# A nanobody against a bacterial BPTI/Kunitz inhibitor domain-containing protein

Target, a bacterial BPTI/Kunitz inhibitor domain-containing protein: MRYTLILFIIFLSSCDIFDDEGDQLGTCVFYELNTNYDPPLNEYDCWDDISQTACGGTWYLDQSCSEFCEEKQNEQYTLCNTY

Starting nanobody (both chains are numbered sequentially, not by an antibody scheme): QVQLVESGGGLVQAGGSLRLSCAASGRTDSIKAMGWFRQAPGKEREIVGAIVWKYGAKYYADSVRGRVTISRDYAQNTVYLQMNSLKPEDTAVYYCAAEDERSRGKLSRRDSYDYWGQGTQVTVSS

Modelled complex:
Amino acid sequence: MRYTLILFIIFLSSCDIFDDEGDQLGTCVFYELNTNYDPPLNEYDCWDDISQTACGGTWYLDQSCSEFCEEKQNEQYTLCNTY
Amino acid sequence: QVQLVESGGGLVQAGGSLRLSCAASGRTDSIKAMGWFRQAPGKEREIVGAIVWKYGAKYYADSVRGRVTISRDYAQNTVYLQMNSLKPEDTAVYYCAAEDERSRGKLSRRDSYDYWGQGTQVTVSS
Repeated sequence: MRYTLILFIIFLSSCDIFDDEGDQLGTCVFYELNTNYDPPLNEYDCWDDISQTACGGTWYLDQSCSEFCEEKQNEQYTLCNTY
Repeated sequence: QVQLVESGGGLVQAGGSLRLSCAASGRTDSIKAMGWFRQAPGKEREIVGAIVWKYGAKYYADSVRGRVTISRDYAQNTVYLQMNSLKPEDTAVYYCAAEDERSRGKLSRRDSYDYWGQGTQVTVSS
């Protein structure tokens, strides 16, 4: 029996996702007050699997877009979009 | 799932008015937004306007802003599109659409809508 294969499977199932540079991938969030709506809406746009260096918005390591937007459901006049 | 039924289409003279209705049924408690789209011959389906179900916030495409009004009836899960000052270029098939709360994308985009009605023809004669 090859214990090396078992350890490799365990590591794969628990590994974080990384890009080509070895950077950790997280969640990238952008915010705007969208006045094209009447009344205006607080609008969040969220992308999973973005490196911190590639994120032009707010970056989170340990939170998915699903989790981020679930928290935003309790805020009034708020849209949270996932992609 | 969600079923959408449009009504109110027809023939109207330029400068006239028309009111479209869309009744939603089924699992309507998961609806995030409802929208009106139109497709003229030879063109892609485009947004006319949308209403965010939770807040009643309204969005209108620039091409119709000031000439259309979206409203809703909470008791009947129905949205309306009131169209005024109609022009021949408003001639199209008008579709009602609904966005589920789990949908991806923005409310102004066609691909964020999961449920569609069969459409109702609006013809504006000159």

Every structure here, and every gain, loss or lack of change in binding, is computed rather than measured.

## CDR2 and CDR3 side chains

The first variant pairs Tyr55Leu with Ala57Glu in the nanobody's CDR2, and predicted affinity falls sharply. In the starting design, Tyr55 lies against target Gln76, Tyr77 and Thr78 and hydrogen-bonds to the backbone there, while Ala57 nestles against target Tyr37, Pro39 and Leu41. Leucine lacks the hydroxyl, and glutamate brings charge to a largely nonpolar spot. Either could be responsible, and the variant has no reliable docked model.

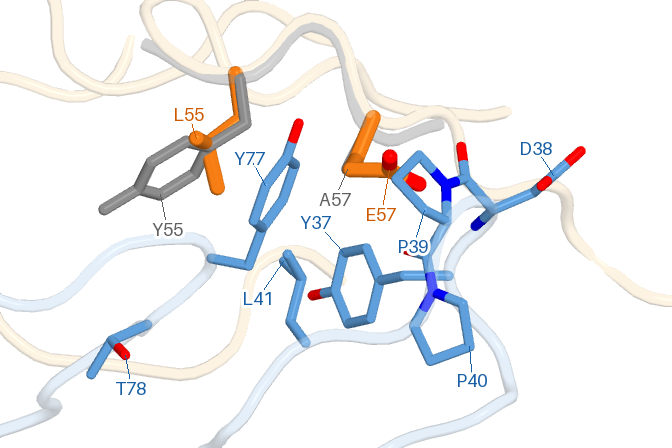
Tyr55Leu and Ala57Glu laid onto the earlier pose near target Tyr37, Pro39, Leu41 and Tyr77, with old side chains gray, new ones orange and target residues blue. Only one of the repeated predictions is pictured each time, with dashes for its possible hydrogen bonds; the discussion ignores those that don't recur across predictions.

Ser103Ile with Lys106Gln, in CDR3, is predicted to bind far more weakly. Ser103 only grazes target Thr82, but Lys106 forms salt bridges with target Glu43 and Asp45, which neutral glutamine cannot do. That is a plausible cause, although the binder's placement is uncertain and the isoleucine may contribute.

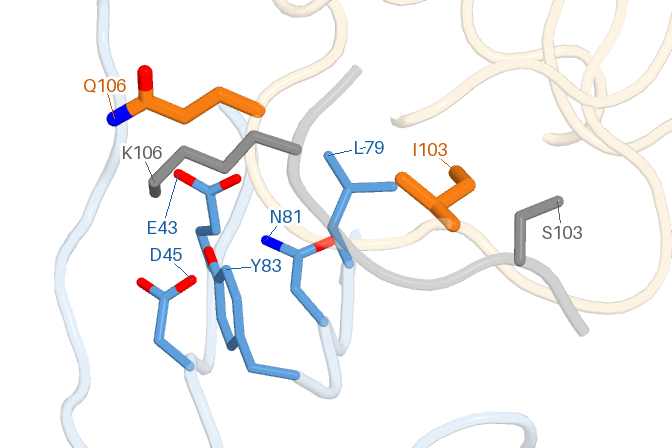
Ser103Ile and Lys106Gln laid onto the earlier pose near target Glu43, Asp45 and Asn81.

Tyr55Thr with Ala57Gly underperforms badly in silico, again without a dependable pose. Threonine is probably too short to reach the target backbone as tyrosine does, and glycine gives up the methyl group beside target Pro39 and Leu41. The starting sequence remains the working design.

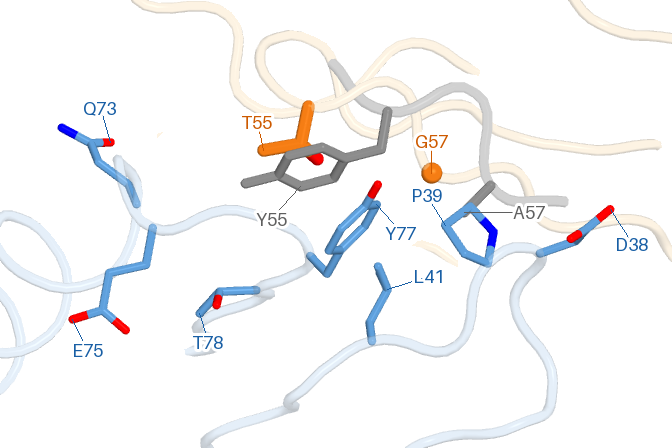
Tyr55Thr and Ala57Gly with target Pro39, Leu41, Glu75 and Tyr77.

## CDR2 along the target's Tyr37 loop

With Lys58Ile, predicted affinity rises. Both residues make the same main-chain hydrogen bond with target Asp38, so the local contacts do not explain the gain. Isoleucine's preference for an extended backbone may help. Elsewhere, binder Arg104 gains contact with target Cys69 and takes over from Gly105 in bonding to the backbone of target Thr82, while binder Lys54 loses its bond to target Gln73. This variant becomes the working design.

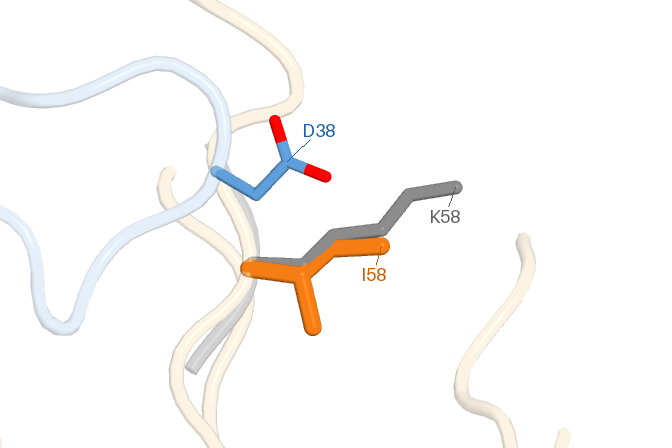
Lys58Ile beside target Asp38.

Combining Ala57Glu, Tyr59Val and Arg104Tyr gives a much poorer predicted binder, with no trustworthy pose. Glutamate again occupies the nonpolar site, valine removes the ring that rests on target Asn36 and Tyr37, and tyrosine replaces the flexible arginine against target Cys69 and Thr82. Their effects cannot be separated.

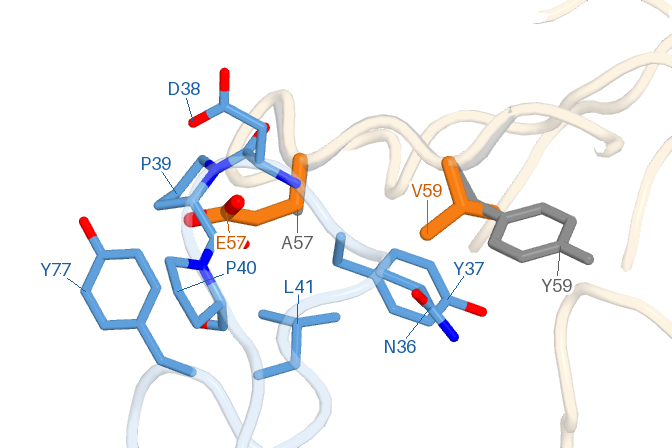
Ala57Glu and Tyr59Val laid onto the earlier pose near target Asn36, Tyr37, Pro39 and Leu41.

Ala57Met together with Lys106Ala greatly reduces predicted binding and leaves the docking unresolved. Methionine may be too large for the space by target Pro39 and Leu41, while alanine cannot pair with target Glu43 and Asp45. The working design keeps Ala57 and Lys106.

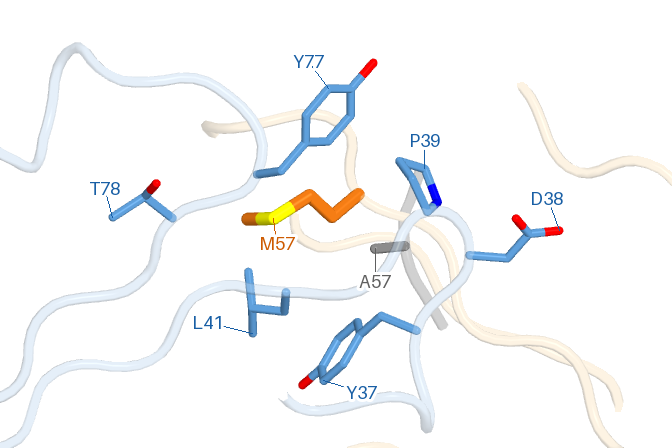
Ala57Met among target Tyr37, Pro39 and Leu41.

## CDR3 over the target's strands

Leu107Arg alone makes predicted affinity drop steeply. Leucine sits against target Tyr37, whereas arginine only brushes Tyr37, Leu79 and Asn81, and binder Arg104 loses its Cys69 contact and Thr82 hydrogen bond. In this sequence, arginine seems to surrender a hydrophobic contact without finding a polar partner.

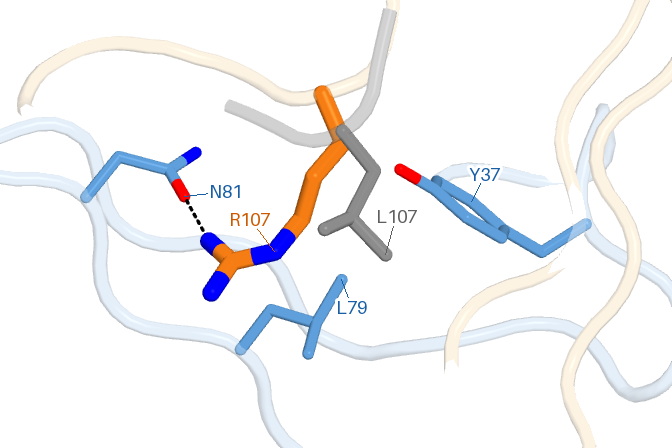
Leu107Arg near target Tyr37, Leu79 and Asn81.

Lys106Gln on its own is predicted to bind more weakly. Glutamine still touches target Asn81, as the lysine does, but the salt bridges to target Glu43 and Asp45 disappear. With no other contact changing, this points to the value of positive charge here.

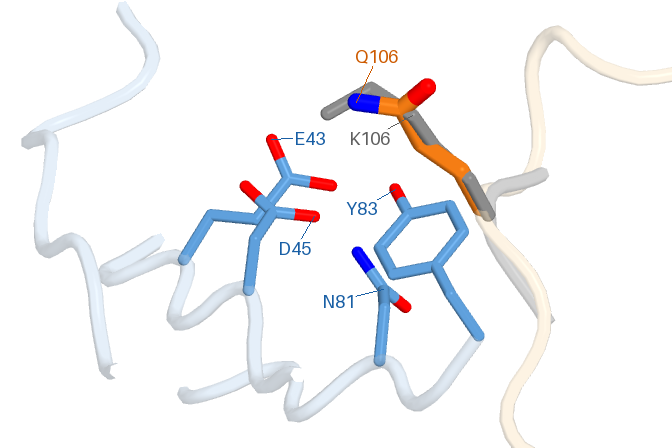
Lys106Gln near target Glu43, Asp45 and Asn81.

Lys32Thr in CDR1, combined with Leu107Arg, underperforms by a wide margin in silico. Binder Lys32 has no persistent target contact, and the variant cannot be placed reliably. Leu107Arg already does comparable harm alone, so little can be learned about threonine. The working design still carries only Lys58Ile.

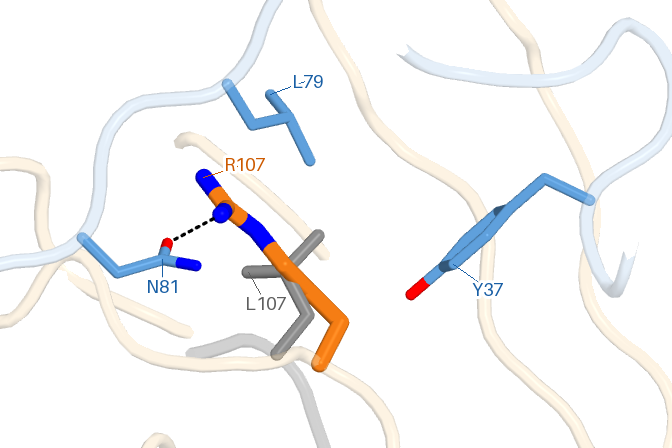
Leu107Arg with target Tyr37, Leu79 and Asn81.

## The Asn36 loop and the acidic patch

Predicted binding is strongly reduced by Tyr59Lys. Lysine still lies along target Asn36 and Tyr37, but binder Val52 leaves target Leu79 and binder Arg104 loses its hold on target Cys69 and the Thr82 backbone. New hydrogen bonds from binder Lys32 and Lys54 do not appear to compensate. A flat aromatic ring probably seats this loop better than a flexible, charged chain.

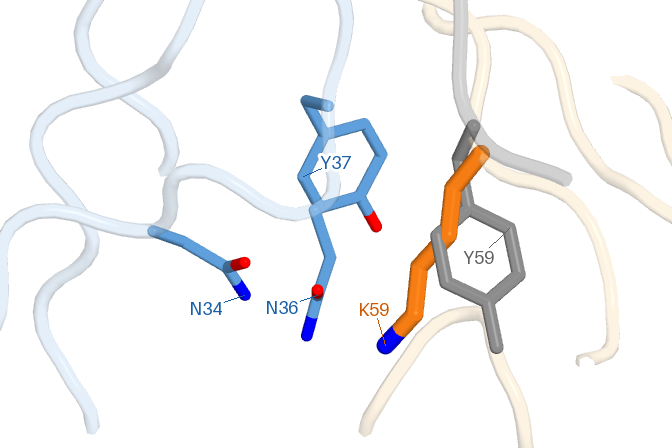
Tyr59Lys beside target Asn34, Asn36 and Tyr37.

Lys106Arg with Arg109Glu is predicted to bind more tightly. Arg106 keeps the salt bridges to target Glu43 and Asp45 and adds target Glu32, as suits a broad guanidinium group facing clustered carboxylates. Position 109 goes from grazing target Tyr83 to making no lasting contact, and binder Lys54 regains its bond to target Gln73. The contacts suggest Arg106 as the main contributor, but neither mutation is tested alone. Both enter the working design.

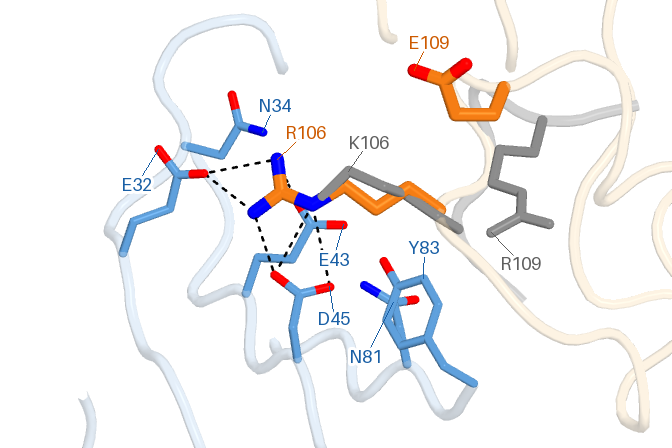
Lys106Arg and Arg109Glu with target Glu32, Glu43, Asp45 and Tyr83.

The combination of Lys54Gln, Tyr59Ser and Ser108Gly is a far poorer predicted binder. Gln54 loses the hydrogen bond to target Gln73. Ser59 bonds to the backbone of target Asn36 and still touches Tyr37, but offers much less surface than tyrosine. Position 108 skims target Tyr37 either way, so the other two mutations are the likelier causes.

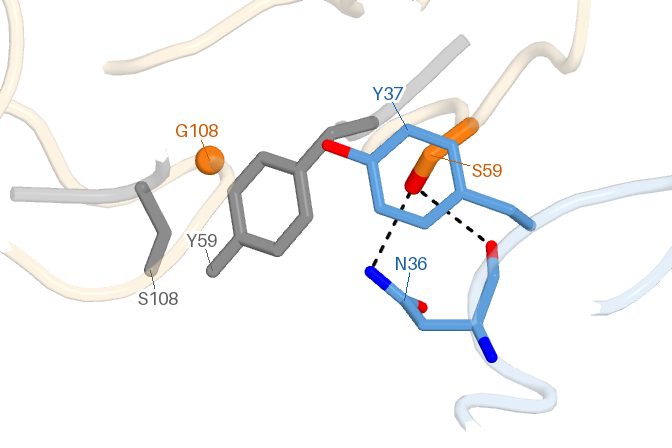
Tyr59Ser and Ser108Gly beside target Asn36 and Tyr37.

Made in the current working design, Leu107Arg leaves predicted binding essentially unchanged. This time arginine trades leucine's contact with target Tyr37 for a hydrogen bond to target Asn81, and the backbone of binder Tyr60 bonds to target Asn36. The neighboring Arg106 and Glu109 may let it settle differently than before. The mutation is not kept.

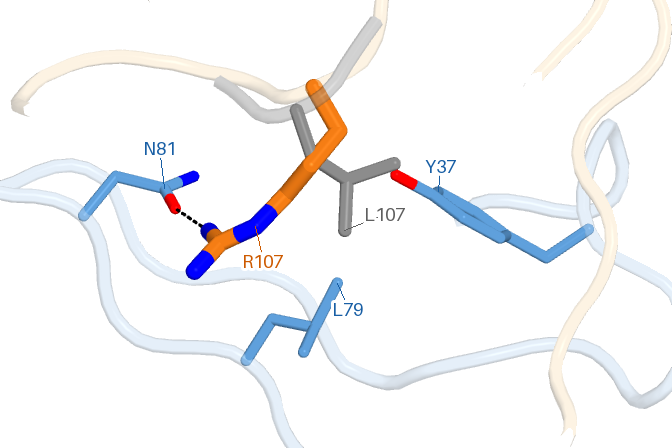
Leu107Arg alongside target Tyr37, Leu79 and Asn81.

Predicted affinity falls heavily with Lys54Arg, Ile58Pro and Tyr59Asp, and no credible pose emerges. Proline has no amide hydrogen and may disrupt the main-chain pairing with target Asp38. Aspartate replaces the ring on target Asn36 and Tyr37 with a negative charge near an already acidic target, and arginine alters the side chain that reaches target Gln73. No single mutation can be blamed.

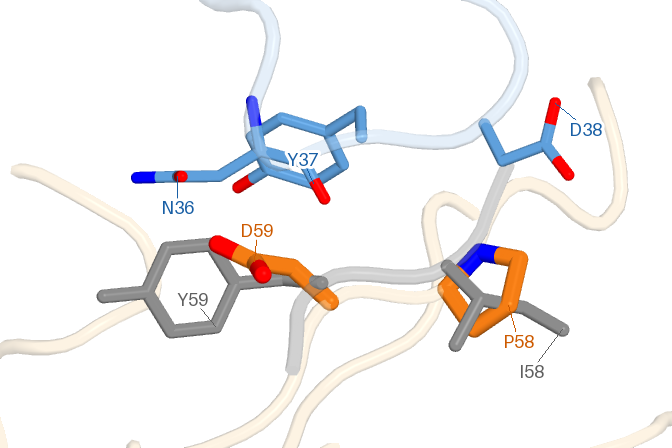
Ile58Pro and Tyr59Asp near target Asn36, Tyr37 and Asp38.

## CDR1 and the flanks of CDR3

Met34Ile, in CDR1, makes no appreciable difference to predicted affinity. Neither residue holds a contact with the target, and this position usually points into a nanobody's core, where a hydrophobic swap can be tolerated. The working design retains methionine.

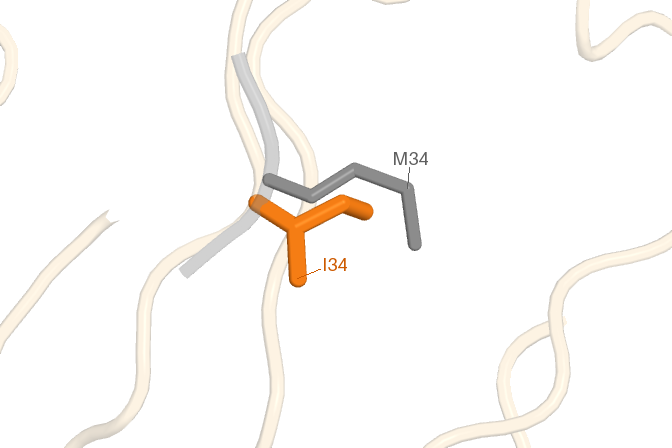
Met34Ile, with no target residue close enough to be drawn.

Glu99Met, Leu107Arg and Arg110Ile together outperform the working design in silico. Arg107 leaves target Tyr37 to lie against Leu79 and hydrogen-bond to Asn81, while framework residues Tyr60 and Asp62 of the binder gain hydrogen bonds to target Asn36. Positions 99 and 110 make no sustained target contact before or after, so any effect is presumably indirect, perhaps through the shape of CDR3. All three mutations are carried forward.

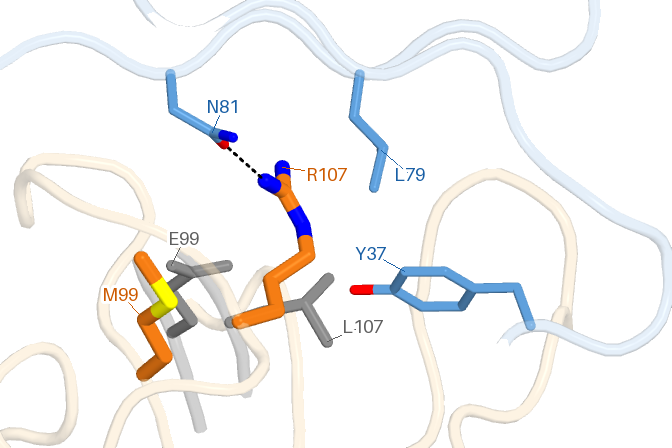
Glu99Met and Leu107Arg, shown with target Tyr37, Leu79 and Asn81.

The reversion Arg107Leu lowers predicted affinity. Leucine returns to target Tyr37, giving up Leu79 and Asn81, and the bonds from binder Tyr60 and Asp62 to target Asn36 vanish. Arginine therefore contributes in this background and is retained. Across the variants it goes from harmful to neutral to helpful, apparently depending on whether the surrounding loop lets it engage Asn81.

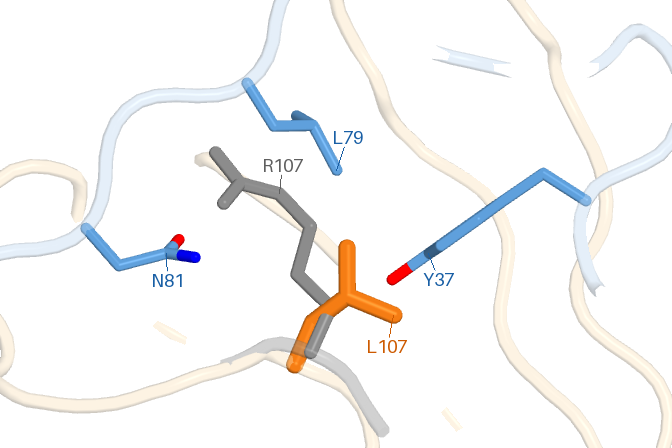
Arg107Leu near target Tyr37, Leu79 and Asn81.

## The resulting interface

The best design overall carries Lys58Ile, Glu99Met, Lys106Arg, Leu107Arg, Arg109Glu and Arg110Ile. It is predicted to bind far more tightly than the starting nanobody, and its interface is modelled with confidence.

Final sequence: QVQLVESGGGLVQAGGSLRLSCAASGRTDSIKAMGWFRQAPGKEREIVGAIVWKYGAIYYADSVRGRVTISRDYAQNTVYLQMNSLKPEDTAVYYCAAMDERSRGRRSEIDSYDYWGQGTQVTVSS

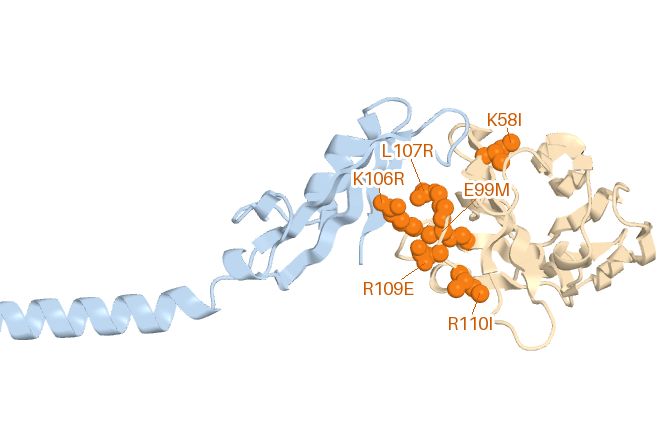
The whole final complex, with the target pale blue, the binder pale orange and side chains that differ from the start as orange spheres.

In CDR3, the predictions favor a positive charge at binder position 106, with arginine spanning target Glu32, Glu43 and Asp45. Binder Arg104 and Gly105 hold the target's end at Thr82 and Tyr83. Arginine at 107 reaches target Leu79 and Asn81, but is favored over leucine only alongside the other CDR3 mutations.

In CDR2, they favor isoleucine at 58, with its backbone paired to target Asp38, and tyrosine at 59 against target Asn36 and Tyr37. Tyr55 on the target's Glu75–Thr78 stretch, a small Ala57 by target Leu41 and Lys54 at target Gln73 also look worth keeping, though they are only ever changed in combination. The binder's framework adds hydrogen bonds to target Asn36.

The predictions argue against neutralizing position 106, replacing either CDR2 tyrosine, putting bulk or charge at 57 or proline at 58, and assuming that a residue at 107 behaves the same way in every loop sequence.